# Editing a minibinder against a Subtercola ArsR-type protein

The target was an HTH arsR-type domain-containing protein from Subtercola.

Target sequence: MSRGGPQPKMDPALAEVARLLQATPTRMAVLASLNIDGPQTRGELMSRLGLGVGAVQHQLMSLREIGLVVAVPLEEPDRYHRTEYRIASEALIAIYRTLGLGLGLTA

Starting binder: MSEANEKLARILLRYIDDYVELYEEAKENGDDEDVEELLRFLRLYVKAFIEVYEKGLSEEEAEEKLEFYLQ

Backbone model:
């Protein structure tokens, strides 16, 4: 069942950025921490942000799916606890630039 | 099933598989709060998967449902 009315008409690029970003508080917190605090494991994000495992894992999988977060390759069998996640800086900057252009801000 | 629905179904199955592993680890470690949270997410992912599989959603509906249920 659709919620609310029809979607507003807008620049297709801006609409794509809005869809990809999905700027919920939890997603923004994870993105900000990975960008500001650097590469982290899931457990480190949970502890630093005070978030549960389900919420953090959801964001990590979602952000990896859209290409904003990458997992650092595992070199040992216990990769589950040692996988680090980091921002794909070029992808994040591309989204920022597209948002700025779509909103009429100077690049 | 449409291409968008097939992609959504594959993503949901990956989430389900991953959360089952997390659930098993949390249960083995006695992390009751994590177990409860992981089961809550699993219930949502399974429900979403069944709806996609049985009904077939438009891409717009599928994205809305994920946003609504999985925030």

All structures and binding outcomes here were predicted by a computational model, and none was measured in an experiment.

1. With the binder edits tyrosine 15 to phenylalanine, glutamate 21 to arginine and tyrosine 45 to phenylalanine applied, predicted binding was greatly reduced. Tyr15 had rested on target Met61 and hydrogen-bonded to the backbone of target Ser62, Tyr45 had bonded to target His58, and Glu21 had no regular partner. The variant could not be placed reliably, so either lost hydroxyl or the charge reversal might have been responsible. The starting design remained the incumbent.

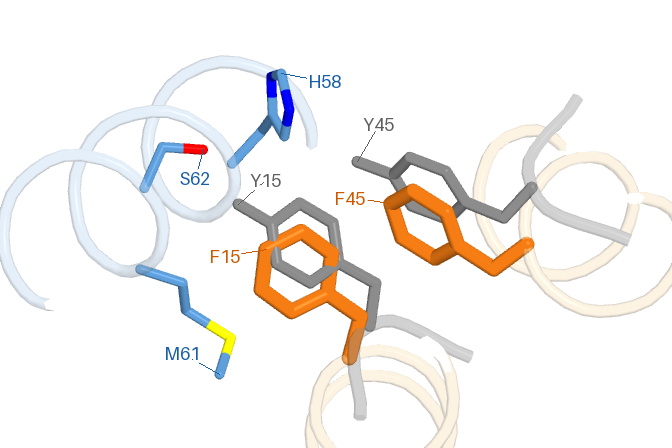
Tyrosine 15 and tyrosine 45 to phenylalanine, with old side chains in gray, new ones in orange and target His58, Met61 and Ser62 in blue. Here and below, any dashes link polar atoms that lie close in one sampled model; a bond that most other predictions lack is treated as absent in the text.

2. Predicted affinity following glutamate 64 to arginine turned out lower. Glu64, on the binder's third helix, had only grazed target Met1, Ser2 and Arg3, and the arginine made no lasting contact. Placing a positive charge near the target's basic amino terminus may have been the cost.

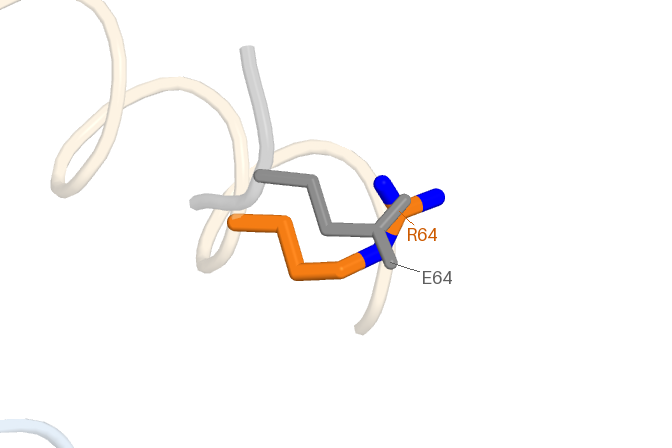
Glutamate 64 to arginine, with the old binder overlaid on the new pose and no target residue near enough to draw.

3. The variant with tyrosine 19 to threonine, glutamate 37 to histidine and phenylalanine 68 to tyrosine was computed to be far worse. Glu37, on the second helix, had hydrogen-bonded to the backbone of target Val53, Gly54 and Ala55. Tyr19 had lain against target Gly54 and Gln57, and Phe68 against target Arg3. With all these side chains changed, no dependable binding mode emerged.

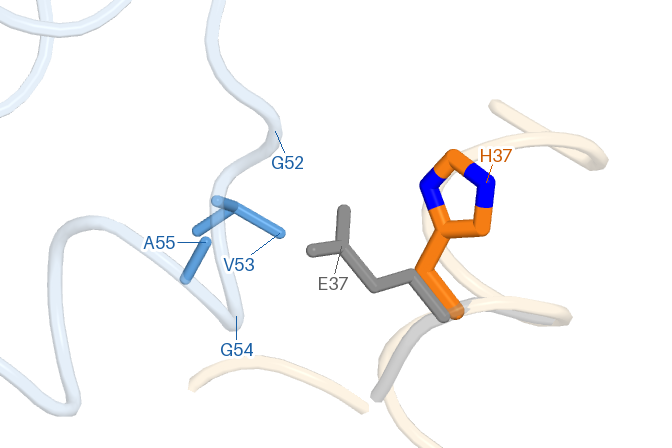
Glutamate 37 to histidine, overlaid on the earlier pose beside target Gly52, Val53, Gly54 and Ala55.

4. Tyrosine 19 to phenylalanine was favorable for predicted binding. This first-helix ring gave up hydrogen bonding to the target backbone at Gly54 and His58, but stayed against target Gly54 and Gln57 and now also leaned on His58. A buried hydroxyl must repay the cost of shedding water, and this one perhaps had not. The variant became the incumbent.

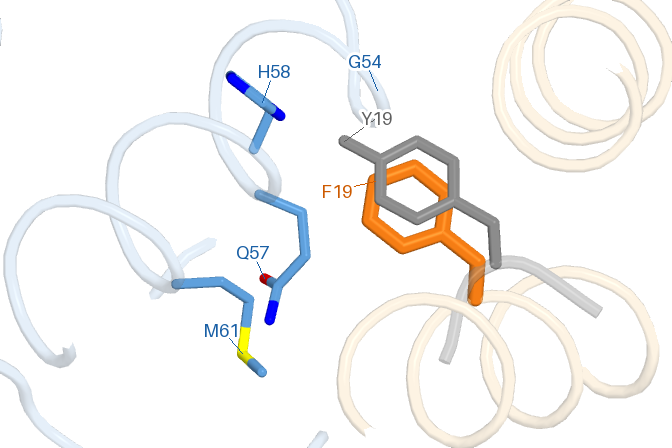
Tyrosine 19 to phenylalanine among target Gly54, Gln57, His58 and Met61.

5. With aspartate 17 to serine applied, modelled binding was essentially maintained. Neither side chain engaged the target consistently from this first-helix position, which probably explained the indifference. The edit was not kept.

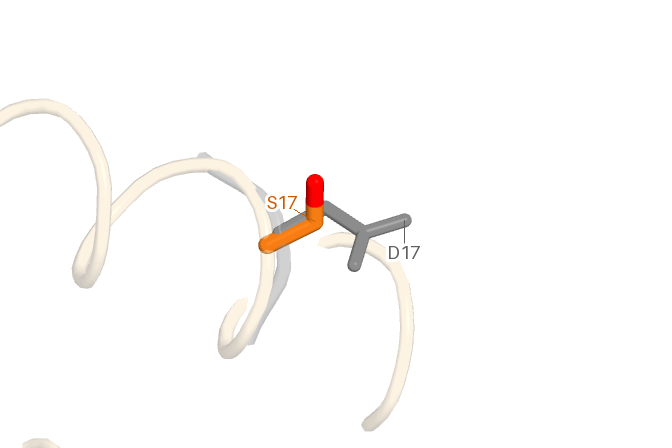
Aspartate 17 to serine, with no target residue within drawing range.

6. Computed affinity following phenylalanine 19 to tyrosine, glutamate 21 to valine and aspartate 34 to leucine turned out far lower. In the incumbent, Glu21 touched target Tyr80 and Asp34 touched target Val53, whereas the variant had no convincing placement. Restoring Tyr19 alone would simply have recreated the starting design, which did dock, so replacing one or both acids with hydrophobic residues probably contributed.

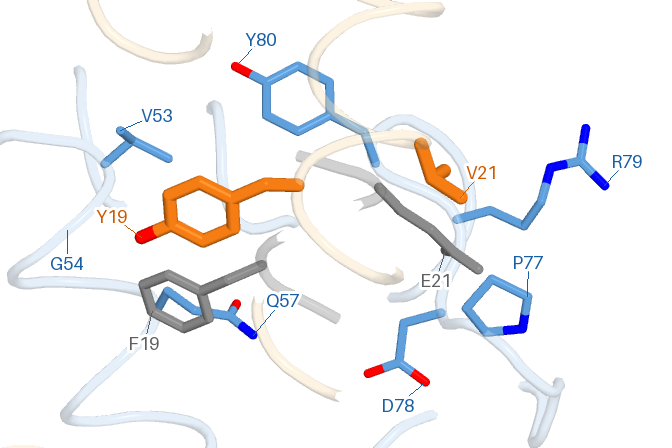
Phenylalanine 19 to tyrosine and glutamate 21 to valine, with target Val53, Gly54, Gln57 and Pro77 through Tyr80.

7. The combination of glutamate 21 to aspartate, leucine 38 to glutamine and glutamine 71 to arginine was predicted to be severely detrimental. Glu21 had met target Tyr80, Leu38 had covered target Val53, and the terminal Gln71 had lain against target Gln22. Putting a polar amide beside the valine was a plausible cost, but the new complex was too uncertain to separate the edits.

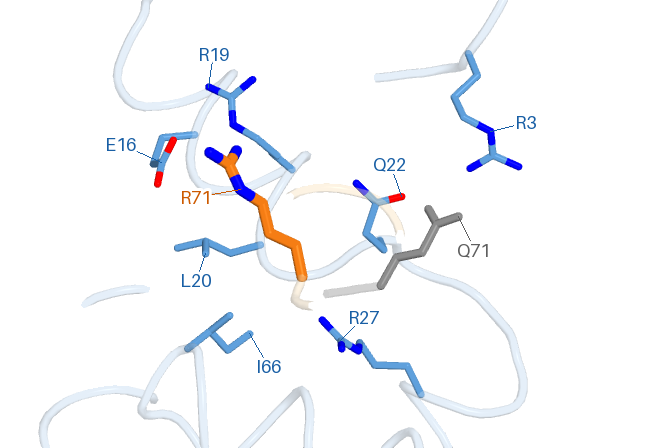
Glutamine 71 to arginine, overlaid on the earlier pose near target residues including Arg19, Gln22 and Arg27.

8. Tyrosine 15 to valine, leucine 22 to methionine and tyrosine 69 to threonine were together strongly unfavorable for modelled binding. Val15 still reached target Met61 but not Ser62, Met22 kept target Arg42 and Gln57 but lost Tyr80, and position 69 remained marginal. Binder Asp18 also let go of target Gln57, and binder Phe41 of target His58, suggesting a general loosening of the interface.

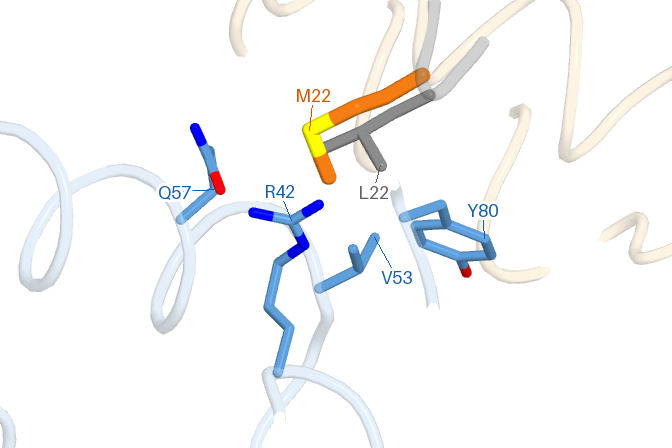
Leucine 22 to methionine beside target Arg42, Val53, Gln57 and Tyr80.

9. With glutamate 37 to aspartate, glutamate 67 to serine and leucine 70 to lysine applied, predicted binding was reduced. The shorter Asp37 still bonded to the backbone of target Val53 and Gly54 but no longer reached Ala55. Ser67 largely withdrew from target Arg19, and Lys70 only brushed the patch of target Ser62, Glu65 and Ile66 where leucine had sat. Any of these losses could have mattered.

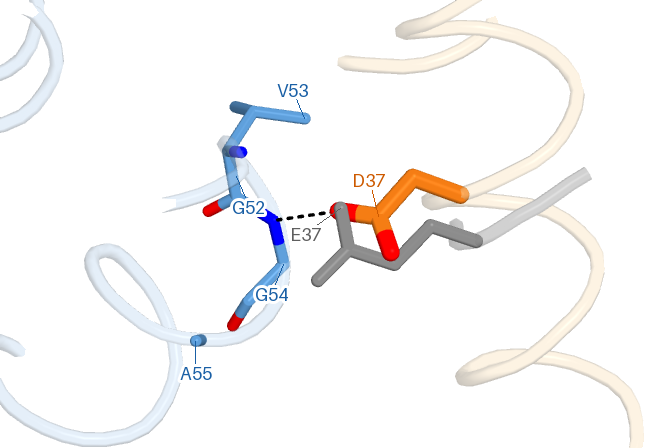
Glutamate 37 to aspartate at target Gly52, Val53, Gly54 and Ala55.

10. Expected affinity following phenylalanine 41 to tyrosine was about unchanged. Both rings lay across target Gly54 and His58 from the binder's second helix, and the added hydroxyl found no hydrogen-bond partner on the target. The incumbent stood.

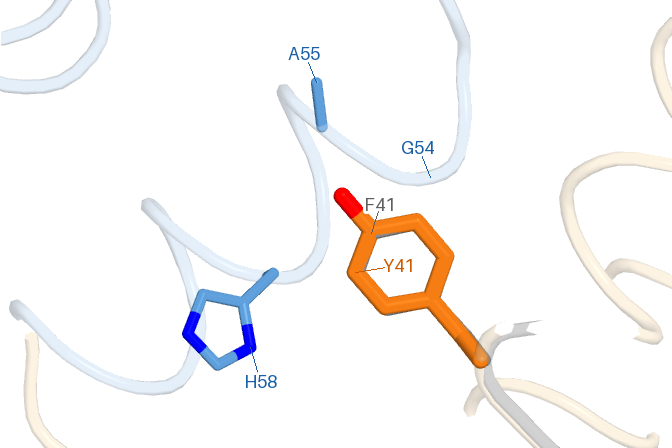
Phenylalanine 41 to tyrosine beside target Gly54, Ala55 and His58.

11. For glutamate 37 to tyrosine, the computed verdict was strongly detrimental. The ring still touched target Gly52 and Gly54, but the hydrogen bonds to the backbone of target Val53, Gly54 and Ala55 vanished. Those residues begin a helix, where exposed amide groups and the helix dipole welcome a carboxylate. This single edit suggested that Glu37 capped that helix in a way aromatic contact could not replace.

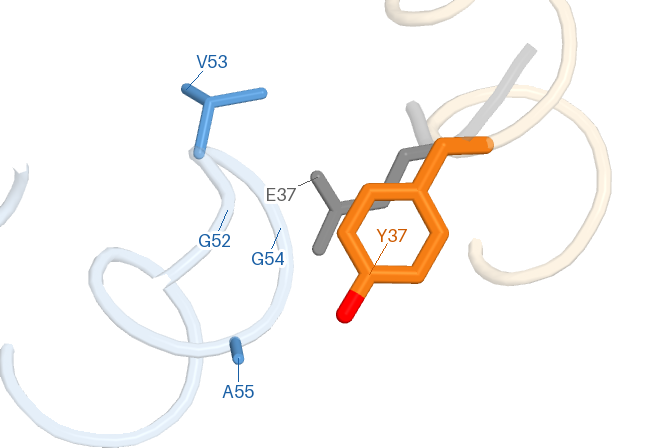
Glutamate 37 to tyrosine, with target Gly52 through Ala55.

12. Tyrosine 15 to phenylalanine, aspartate 18 to valine and glutamate 67 to aspartate were jointly favorable for predicted binding. Phe15 stayed on target Met61. Val18 lost the aspartate's hydrogen bond to target Gln57 but sat against target Gln57, Met61 and Asp78, perhaps suiting the methionine better than a charge had. Asp67 gained a salt bridge to target Arg19, and binder Glu21 gained one to target Arg79. The credit could not be divided, and all three edits entered the incumbent.

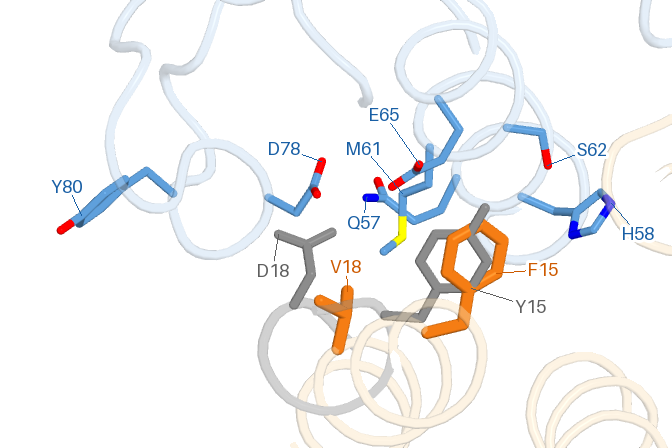
Aspartate 18 to valine and tyrosine 15 to phenylalanine, with target residues including Gln57, Met61, Ser62 and Asp78.

13. With isoleucine 11 to valine, phenylalanine 41 to tyrosine and tyrosine 69 to valine applied, modelled binding was enhanced. Val11 kept the contact with target Glu65, and Tyr41 those with target Gly54, Ala55 and His58. Where Tyr69 had only skimmed the target, the backbone of Val69 hydrogen-bonded to target His58, possibly because a smaller side chain let the helix end approach. This variant became the incumbent.

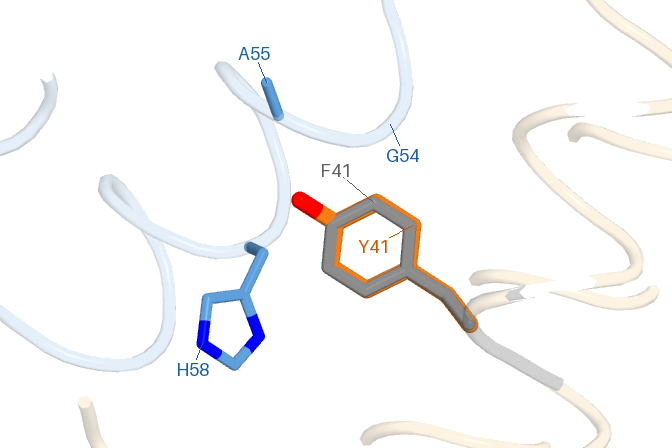
Phenylalanine 41 to tyrosine, shown with target Gly54, Ala55 and His58.

14. Predicted affinity following glutamate 37 to phenylalanine, leucine 38 to alanine and glutamine 71 to methionine turned out lower. Neither Phe37 nor Ala38 held on to the target, so both the helix cap and the leucine's contact with target Val53 were gone. Met71 preserved most of what glutamine had done, apart from a hydrogen bond to target Gln22, making the second-helix edits the likelier cause.

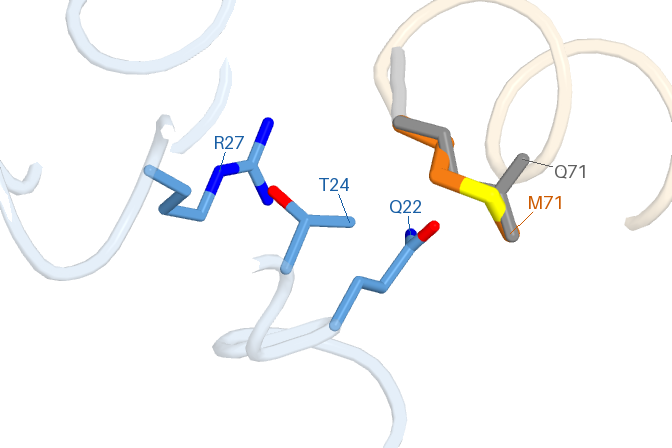
Glutamine 71 to methionine near target Gln22, Thr24 and Arg27.

15. Leucine 38 to alanine on its own was computed to be detrimental. The methyl group fell short of target Val53, and no other contact changed. The leucine's value therefore seemed to lie in hydrophobic contact with that valine.

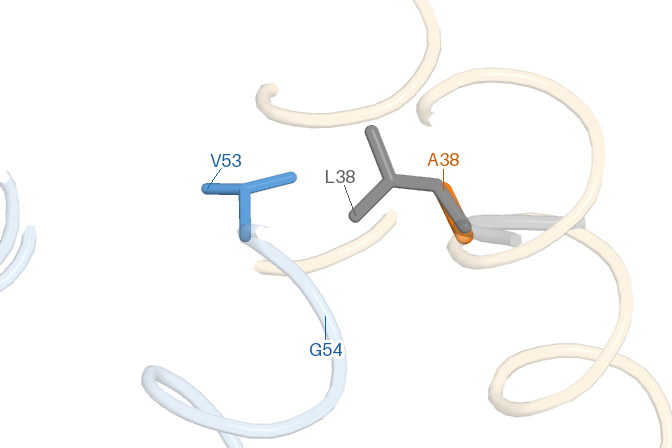
Leucine 38 to alanine opposite target Val53 and Gly54.

16. Aspartate 67 to tyrosine, leucine 70 to arginine and glutamine 71 to threonine were unfavorable for predicted binding. Tyr67 lay on target Ser62, Glu65 and Ile66, and the salt bridge to target Arg19 was lost. Arg70 and Thr71 both disengaged. The ring's new contacts apparently did not compensate for releasing the binder's tail and its charge pair.

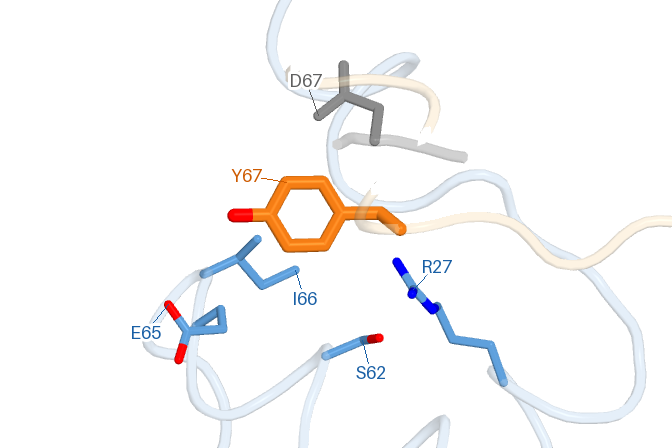
Aspartate 67 to tyrosine, with the old binder overlaid on the new pose near target Arg27, Ser62, Glu65 and Ile66.

17. With leucine 70 to glutamate applied, expected binding was reduced. Leucine had rested on target Ser62 and Glu65, whereas glutamate hydrogen-bonded to target Thr24 and Thr26, perhaps repelled by Glu65. Binder Val69 lost its bond to target His58, and binder Gln71 lost contacts with target Gln22 and Gln59. The new hydrogen bonds seemed to come at the price of displacing the tail.

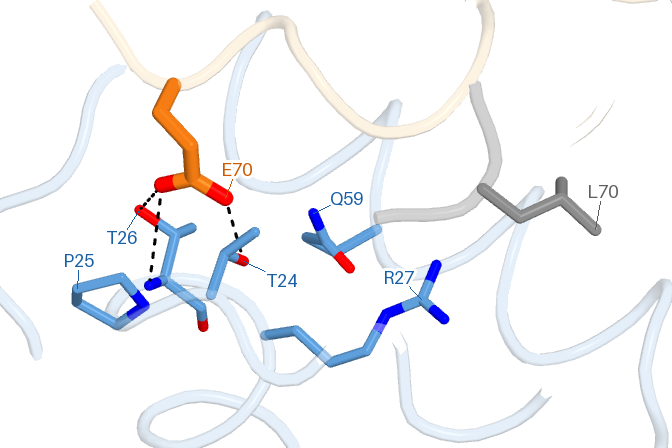
Leucine 70 to glutamate, with the old binder overlaid on the new pose near target Thr24 through Arg27 and Gln59.

18. Modelled affinity following leucine 13 to glutamate, aspartate 17 to serine and glutamine 71 to alanine was about unchanged. Position 13 stayed out of contact, and Ser17 gained a hydrogen bond to target Arg79. Ala71 lost target Gln22 but kept its backbone bond to target Gln59. Either the glutamine side chain mattered little or the changes offset each other, and the edits were not kept.

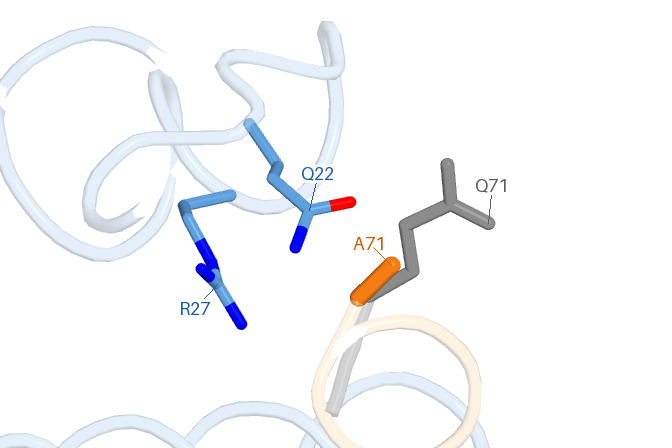
Glutamine 71 to alanine beside target Gln22 and Arg27.

19. For valine 11 to isoleucine, the predicted effect was inconsequential, and the incumbent stood. Either side chain rested against target Glu65. Since Tyr41 had also been neutral alone, albeit in an earlier background, Val69 was the likeliest source of the gain in variant 13, though it was never tested singly.

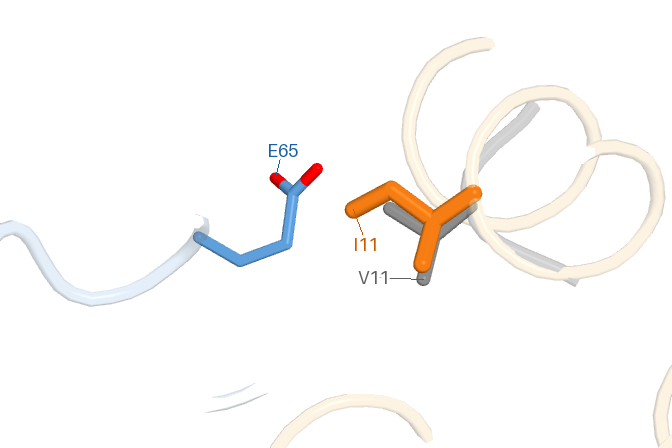
Valine 11 to isoleucine next to target Glu65.

The best design was variant 13, which was predicted to bind far better than the start. It carried Phe19 from variant 4, Phe15, Val18 and Asp67 from variant 12, and its own Val11, Tyr41 and Val69.

Final binder: MSEANEKLARVLLRFIDVFVELYEEAKENGDDEDVEELLRYLRLYVKAFIEVYEKGLSEEEAEEKLDFVLQ

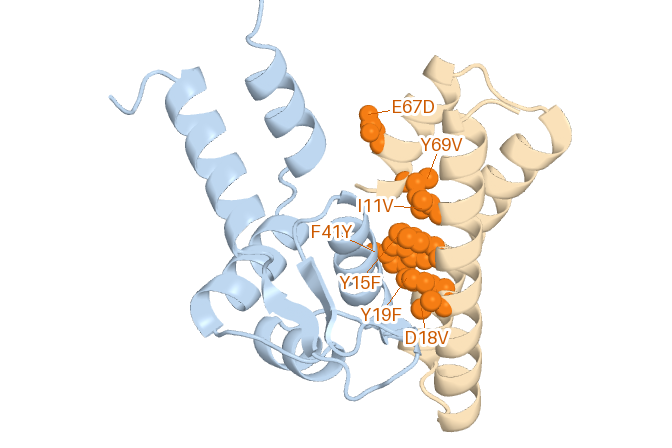
The final complex, with the target in pale blue, the binder in pale orange and side chains that differ from the start as orange spheres.

The predictions favored a binder that capped and covered the target helix beginning at Val53. On the binder's second helix, that meant glutamate at 37 to reach the exposed backbone and a leucine-sized hydrophobe at 38. Either phenylalanine or tyrosine served at 41, and Tyr45 hydrogen-bonded to target His58. On the first helix, phenylalanine was preferred to tyrosine at 19, and nonpolar Phe15 and Val18 against target Met61 belonged to a favored combination. Around this core, binder Arg14, Glu21 and Asp67 paired with target Glu65, Arg79 and Arg19, respectively.

At the tail, the predictions favored leucine at 70 and probably valine at 69, with the backbone close enough to hydrogen-bond to the target. Binder positions 11 and 17 tolerated modest changes. The edits to avoid were replacing Glu37, truncating Leu38, putting a charge at 70 and reversing the charge at 64. Every variant that altered Glu21 was also predicted to bind far worse, although always alongside other edits.